The target is a DUF4304 domain-containing protein from Micromonosporaceae, possibly just one domain of it.

Target sequence: MKVKQEFSRILEEELDGMRFRRRGTNWYRLGQEIYSIVNIQSSRWDSLFYVNLGFAPAGDVPGGWLAESKCMLRFRLEAIKRVRPDSLRLLDDSVISERGDQHWRSAVRTGLVLPIVEILKRADSVEGLRSLLETEISDRVMIHKDMRGFLALPE

Starting minibinder: MASDEDEDAFWDEAERRVHEFAKRNGLPLRMPDLTADELLEILRSVPGATPERLEDARHFYGPR

The two are predicted to dock like this:
Amino acid sequence: MKVKQEFSRILEEELDGMRFRRRGTNWYRLGQEIYSIVNIQSSRWDSLFYVNLGFAPAGDVPGGWLAESKCMLRFRLEAIKRVRPDSLRLLDDSVISERGDQHWRSAVRTGLVLPIVEILKRADSVEGLRSLLETEISDRVMIHKDMRGFLALPE
Amino acid sequence: MASDEDEDAFWDEAERRVHEFAKRNGLPLRMPDLTADELLEILRSVPGATPERLEDARHFYGPR
């Protein structure tokens, strides 16, 4: 079982009904106030991949698509406080044996994917995203100055 | 556009250097937790390194 492909499948299953569109390794949604995107990025130098989350004011995404790397608010899966180091290690191997794949799927869903989905559910409004930044996300976040203004965050 | 290509080239090289630094020093590859001084030392010579991009890298690769 290839870990990146199976992680993507579980993520897509849990995003079902949340109005995300898919473009390659990206799942994105233009909401009323917030544009949201999840990106899976393969490392060019080993078998690792990264899970990147991006957000922008909806008014800054008139074409309905913005690459995660261009978003005004960006962080990785590791920045989500409830995501434990033990869960992150589930993504360290590129292949899981068929014997262990059901345990891996269950652990990934509960420890990694559902936390992502919860972020995305709450990040559909300015108030929700600000609350997340105050409570659920570490300070490993890139926030553009204009995004700080949009979210009314302290400087 | 050329500025978009320069930005992509910067971030590709930055990630390469951060990865190699973490590997050489036995740091976690997914979360290396580099100090501001370490990031400056690694990245200030990358073509396209601007003060803004170096500050962004500090927020992106720095300590949790």

All structures and effects on binding described here are computed predictions, not measurements.

## Round 1: Glu15

What does E15D do in the binder's first helix?

Result: The design is a far better predicted binder and becomes the parent sequence. Like glutamate, Asp15 hydrogen-bonds to target Gln41, rests against Trp45 and forms a salt bridge with Arg76, so these contacts do not explain the gain. The shorter acid may let the binder settle differently: its Asp8 and His59 gain hydrogen bonds to target Ser69 and Val141, although two links to Arg140 disappear.

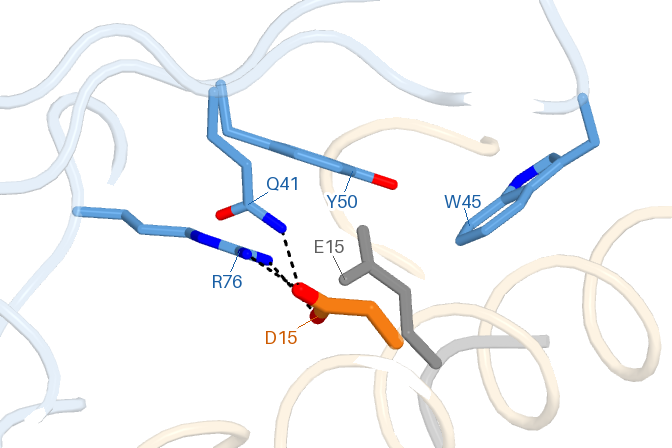
E15D beside target Gln41, Trp45, Tyr50 and Arg76, with the old side chain gray, the new one orange and target residues blue. In every panel, a dashed line is a polar contact in that particular model; only those that persist from model to model count as bonds in the text.

## Round 2: Phe60

How does F60N, in the third helix, fare?

Result: The modelled interaction gets much weaker. Phe60 lies against target Arg74, Phe75, Arg76 and Met142, whereas with asparagine the binder cannot be placed reliably. A small polar group probably cannot replace the ring's broad surface.

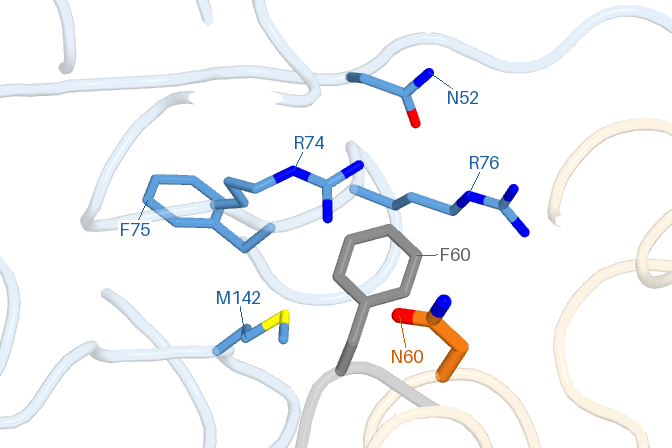
F60N with target Asn52, Arg74, Phe75, Arg76 and Met142.

## Round 3: Pro32

What follows from P32N in the binder's central loop?

Result: It is predicted to be very harmful. Both residues only graze target Arg140, but binder residues 59 to 61 lose contacts with Val141, Arg74 and Arg140, despite gains elsewhere. Proline's rigidity may help position the loop and the helices beyond it.

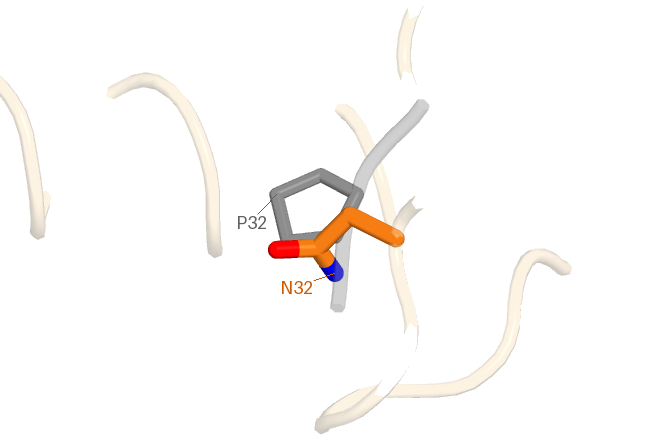
P32N, with no target residue near enough to draw.

## Round 4: Arg30

What happens when R30E reverses a charge in that loop?

Result: The design is a far poorer predicted binder, with no dependable placement on the target. Arg30 forms salt bridges with target Glu78 and Asp92, hydrogen-bonds to the backbones of Phe49 and Leu91, and lies along Leu48, Leu88 and Leu91. Glutamate would likely be repelled by the two acids.

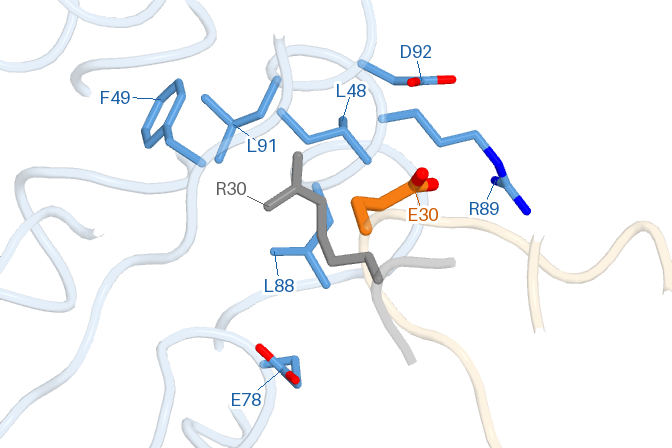
R30E among target Leu48, Phe49, Glu78, Leu88, Leu91 and Asp92.

## Round 5: Arg30

How does the hydrophobic substitution R30I compare with the parent sequence?

Result: The modelled interaction weakens sharply. Isoleucine still touches target Leu48 and Leu88 but loses the salt bridges and hydrogen bonds. Hydrophobic contact alone is apparently not enough here.

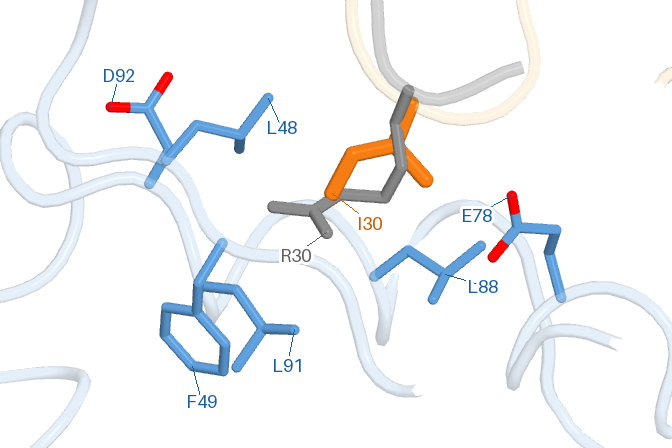
R30I with target Leu48, Phe49, Glu78, Leu88, Leu91 and Asp92.

## Round 6: Phe60

What does F60Q do?

Result: It is predicted to be harmful. Glutamine merely brushes target Arg76, Arg140 and Met142, and the ring's contacts with Arg74 and Phe75 are gone. This again suggests that an amide covers the patch poorly.

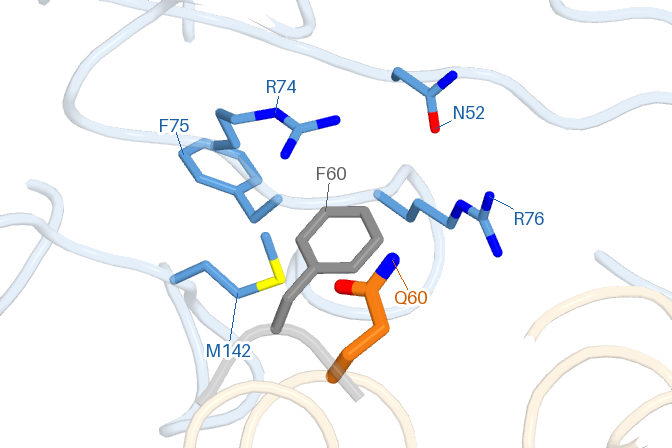
F60Q near target Asn52, Arg74, Phe75, Arg76 and Met142.

## Round 7: Pro32

What comes of placing an acid in the loop with P32D?

Result: This makes a poorer predicted binder, though the drop is smaller than with asparagine. Asp32 and its neighbor Asp33 both gain salt bridges to target Arg140, which may partly offset losing proline's stiffness.

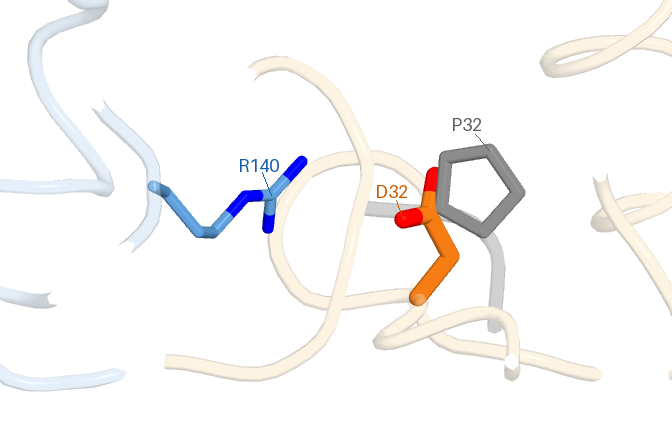
P32D beside target Arg140.

## Round 8: Asp4

How does D4W, near the start of the first helix, fare?

Result: It is predicted to be about neutral, and the parent sequence stays. Asp4 hydrogen-bonds to target Lys70 through its backbone, while tryptophan finds no lasting contact. The aspartate side chain seems to contribute little in this background.

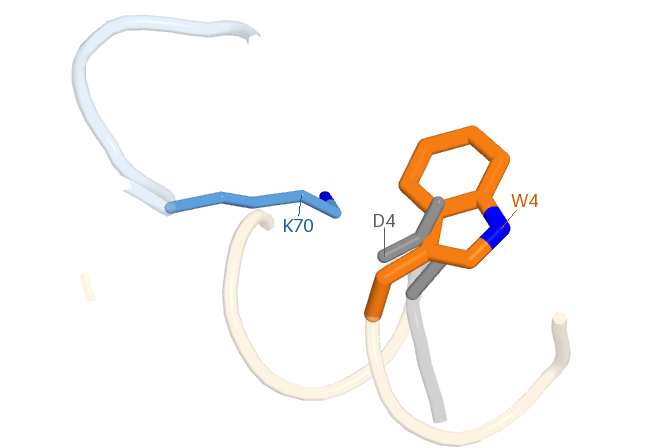
D4W near target Lys70.

## Round 9: His59

What is the effect of H59M in the third helix?

Result: The modelled interaction gets stronger, and H59M joins E15D in the parent sequence. Methionine keeps the backbone hydrogen bond to target Val141 and adds contact with Met142 and Ile143. Its flexible, nonpolar chain plausibly suits these hydrophobic neighbors. Binder Met31 and Asp33 also engage target Arg140.

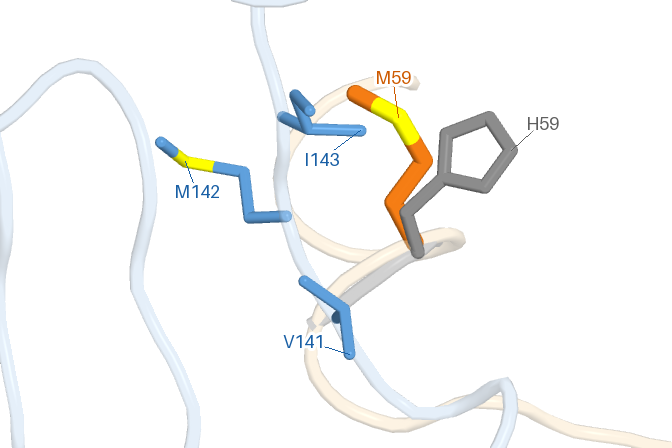
H59M with target Val141, Met142 and Ile143.

## Round 10: Phe60

What happens when F60Y adds a hydroxyl to the ring?

Result: The design is a poorer predicted binder. Tyrosine keeps the ring's contacts and adds hydrogen bonds to target Asn52 and Arg76, while binder Asp33 loses its salt bridge to Arg140. The new bonds may not repay the cost of taking the hydroxyl out of water.

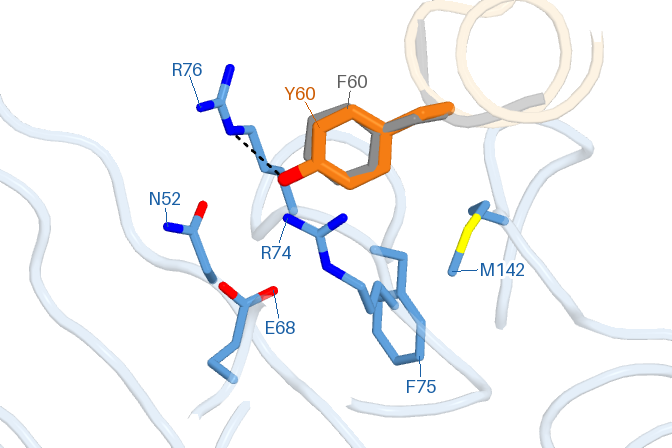
F60Y with target Asn52, Glu68, Arg74, Phe75, Arg76 and Met142.

## Round 11: Asp8

How does D8Y in the first helix turn out?

Result: It is predicted to be helpful and is carried into the parent sequence. Asp8 has a hydrogen bond to target Ser69 and a salt bridge to Lys70, yet tyrosine only skims Ser42 and Ser69. The benefit may be indirect, since binder Asp4 now pairs with Lys70 and binder Glu7 settles against Ser69.

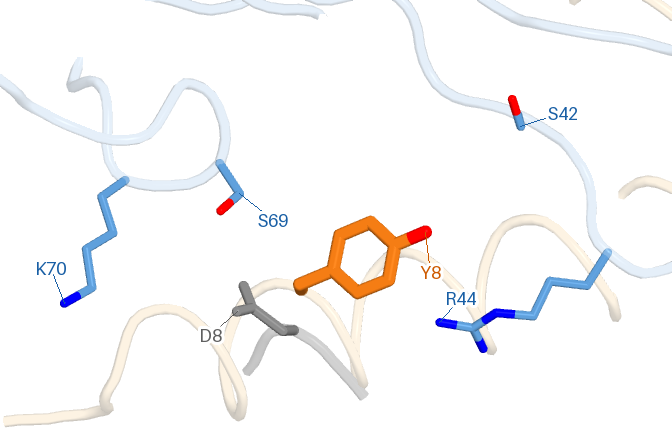
D8Y near target Ser42, Arg44, Ser69 and Lys70.

## Round 12: Asp56

What does D56Y do in the third helix?

Result: It is predicted to be harmless but no improvement, so it is not kept. Tyrosine still touches target Met142 and swaps a hydrogen bond to His144 for packing against it, perhaps an even trade.

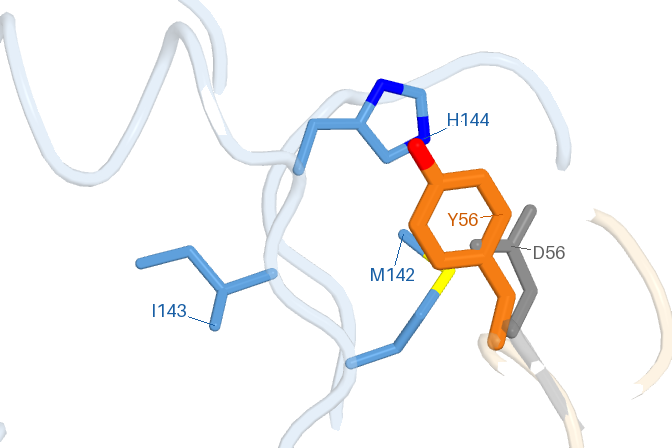
D56Y with target Met142, Ile143 and His144.

## Round 13: Asp4

What follows when D4Q removes a charge?

Result: The modelled interaction gets weaker. Glutamine touches target Ala67 and Lys70 but cannot form Asp4's salt bridge to Lys70. That bridge is absent from the round 8 parent sequence, which may explain why replacing Asp4 costs more now.

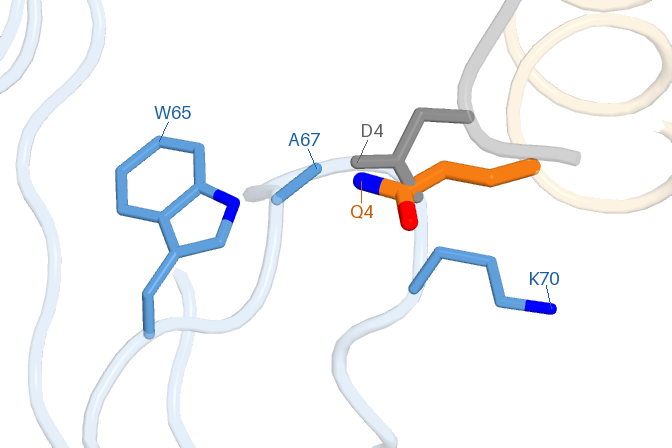
D4Q with target Trp65, Ala67 and Lys70.

## Round 14: Arg16

How does R16L in the first helix fare?

Result: The modelled interaction is essentially unchanged, and Arg16 stays. Both side chains lean on target Trp45, suggesting that this contact depends on hydrocarbon surface more than charge.

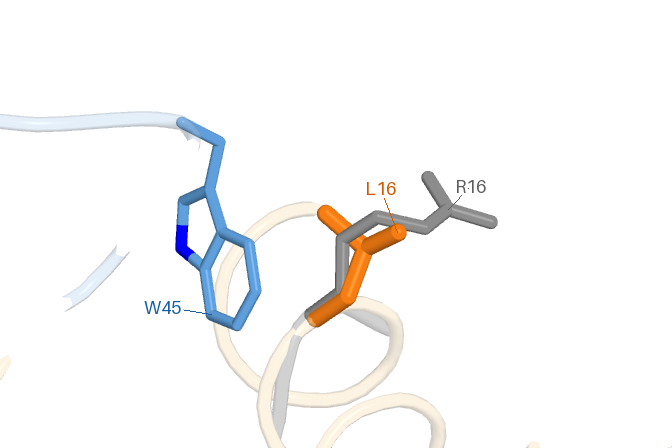
R16L beside target Trp45.

## Round 15: Asp56

What comes of lengthening the acid with D56E?

Result: It is predicted to be harmful. Glutamate keeps the contact with target Met142 and the hydrogen bond to His144, so nothing local accounts for the drop. Binder Glu7, Asp12 and Asp33 each lose a contact, possibly through a shift in the pose.

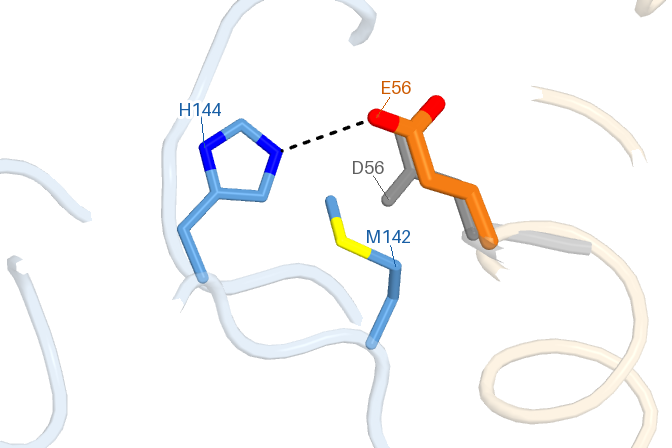
D56E with target Met142 and His144.

## Round 16: Asp12

What does the same exchange do in the first helix, as D12E?

Result: The design is about as good a predicted binder as the parent sequence, which is retained. Either acid forms a salt bridge with target Arg44 and touches Trp45, so length seems to matter little here.

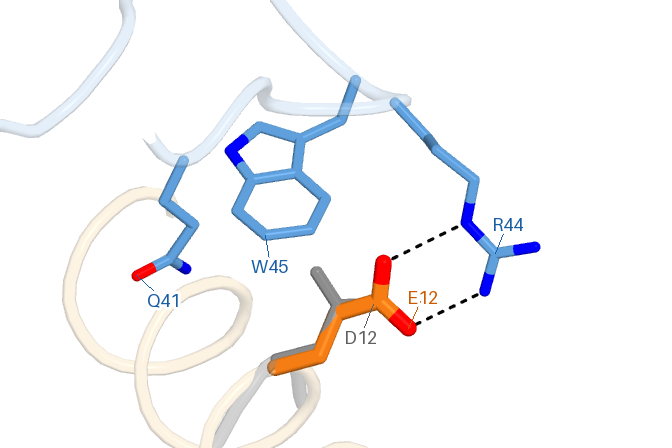
D12E with target Gln41, Arg44 and Trp45.

## Round 17: Glu7

What is the effect of E7S in the first helix?

Result: It is predicted to be roughly neutral and is not adopted. Glu7 rests against target Ser69 and Lys70. Serine keeps the Lys70 contact and hydrogen-bonds to Ser69, perhaps balancing contacts lost by binder Asp4 and Met31.

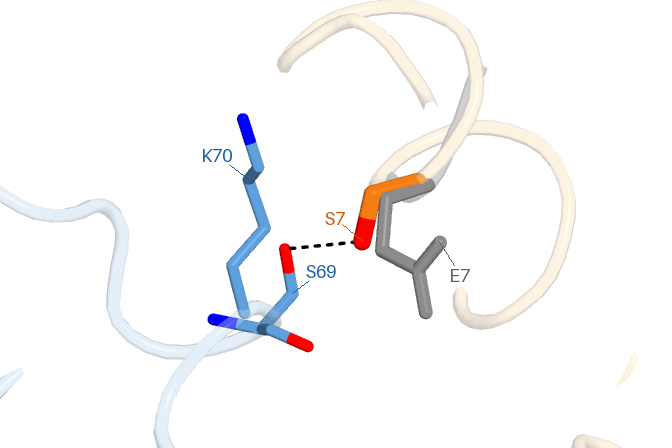
E7S with target Ser69 and Lys70.

## Round 18: Asp4

How does D4L compare with the parent sequence?

Result: It gives a poorer predicted binder. Leucine loses the salt bridge to target Lys70 and makes no stable contact instead, while binder Asp12, Asp33 and Asp56 also lose contacts. As with glutamine, the missing charge is a plausible cause.

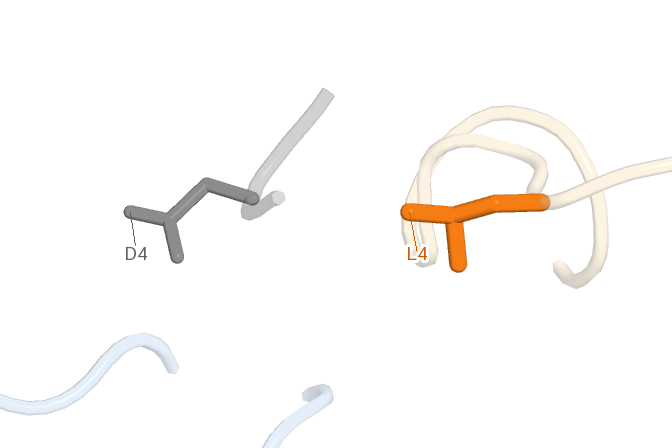
D4L with the old binder overlaid on the new pose and no target residue near enough to draw.

## What this target wants

The best design carries D8Y/E15D/H59M. It is a far better predicted binder than the starting sequence, with a confidently modelled interface.

Final sequence: MASDEDEYAFWDEADRRVHEFAKRNGLPLRMPDLTADELLEILRSVPGATPERLEDARMFYGPR

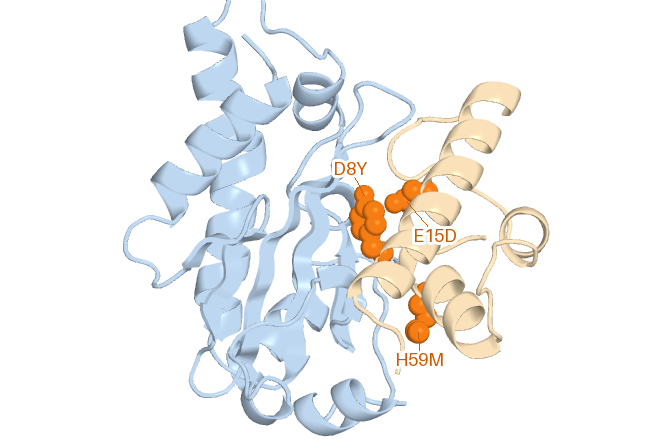
The final complex, with the target pale blue, the binder pale orange and the substituted side chains as orange spheres.

The predictions favor two anchors on the binder: Arg30, reaching target Glu78 and Asp92, and Phe60, covering target Arg74, Phe75, Arg76 and Met142. They also favor the short acid Asp15 facing target Gln41 and Arg76, nonpolar Met59 against target Met142 and Ile143, and a rigid Pro32 in the loop. Tyrosine is preferred at binder position 8, and with it in place, so is an Asp4 that pairs with target Lys70.

Binder positions 7, 12 and 16 tolerate the one alternative tried at each, and position 56 accepts tyrosine but fares worse with glutamate. The predictions argue against removing the positive charge at 30, putting an amide or a hydroxyl-bearing ring at 60, or replacing the proline at 32, even when the replacement adds a hydrogen bond or salt bridge.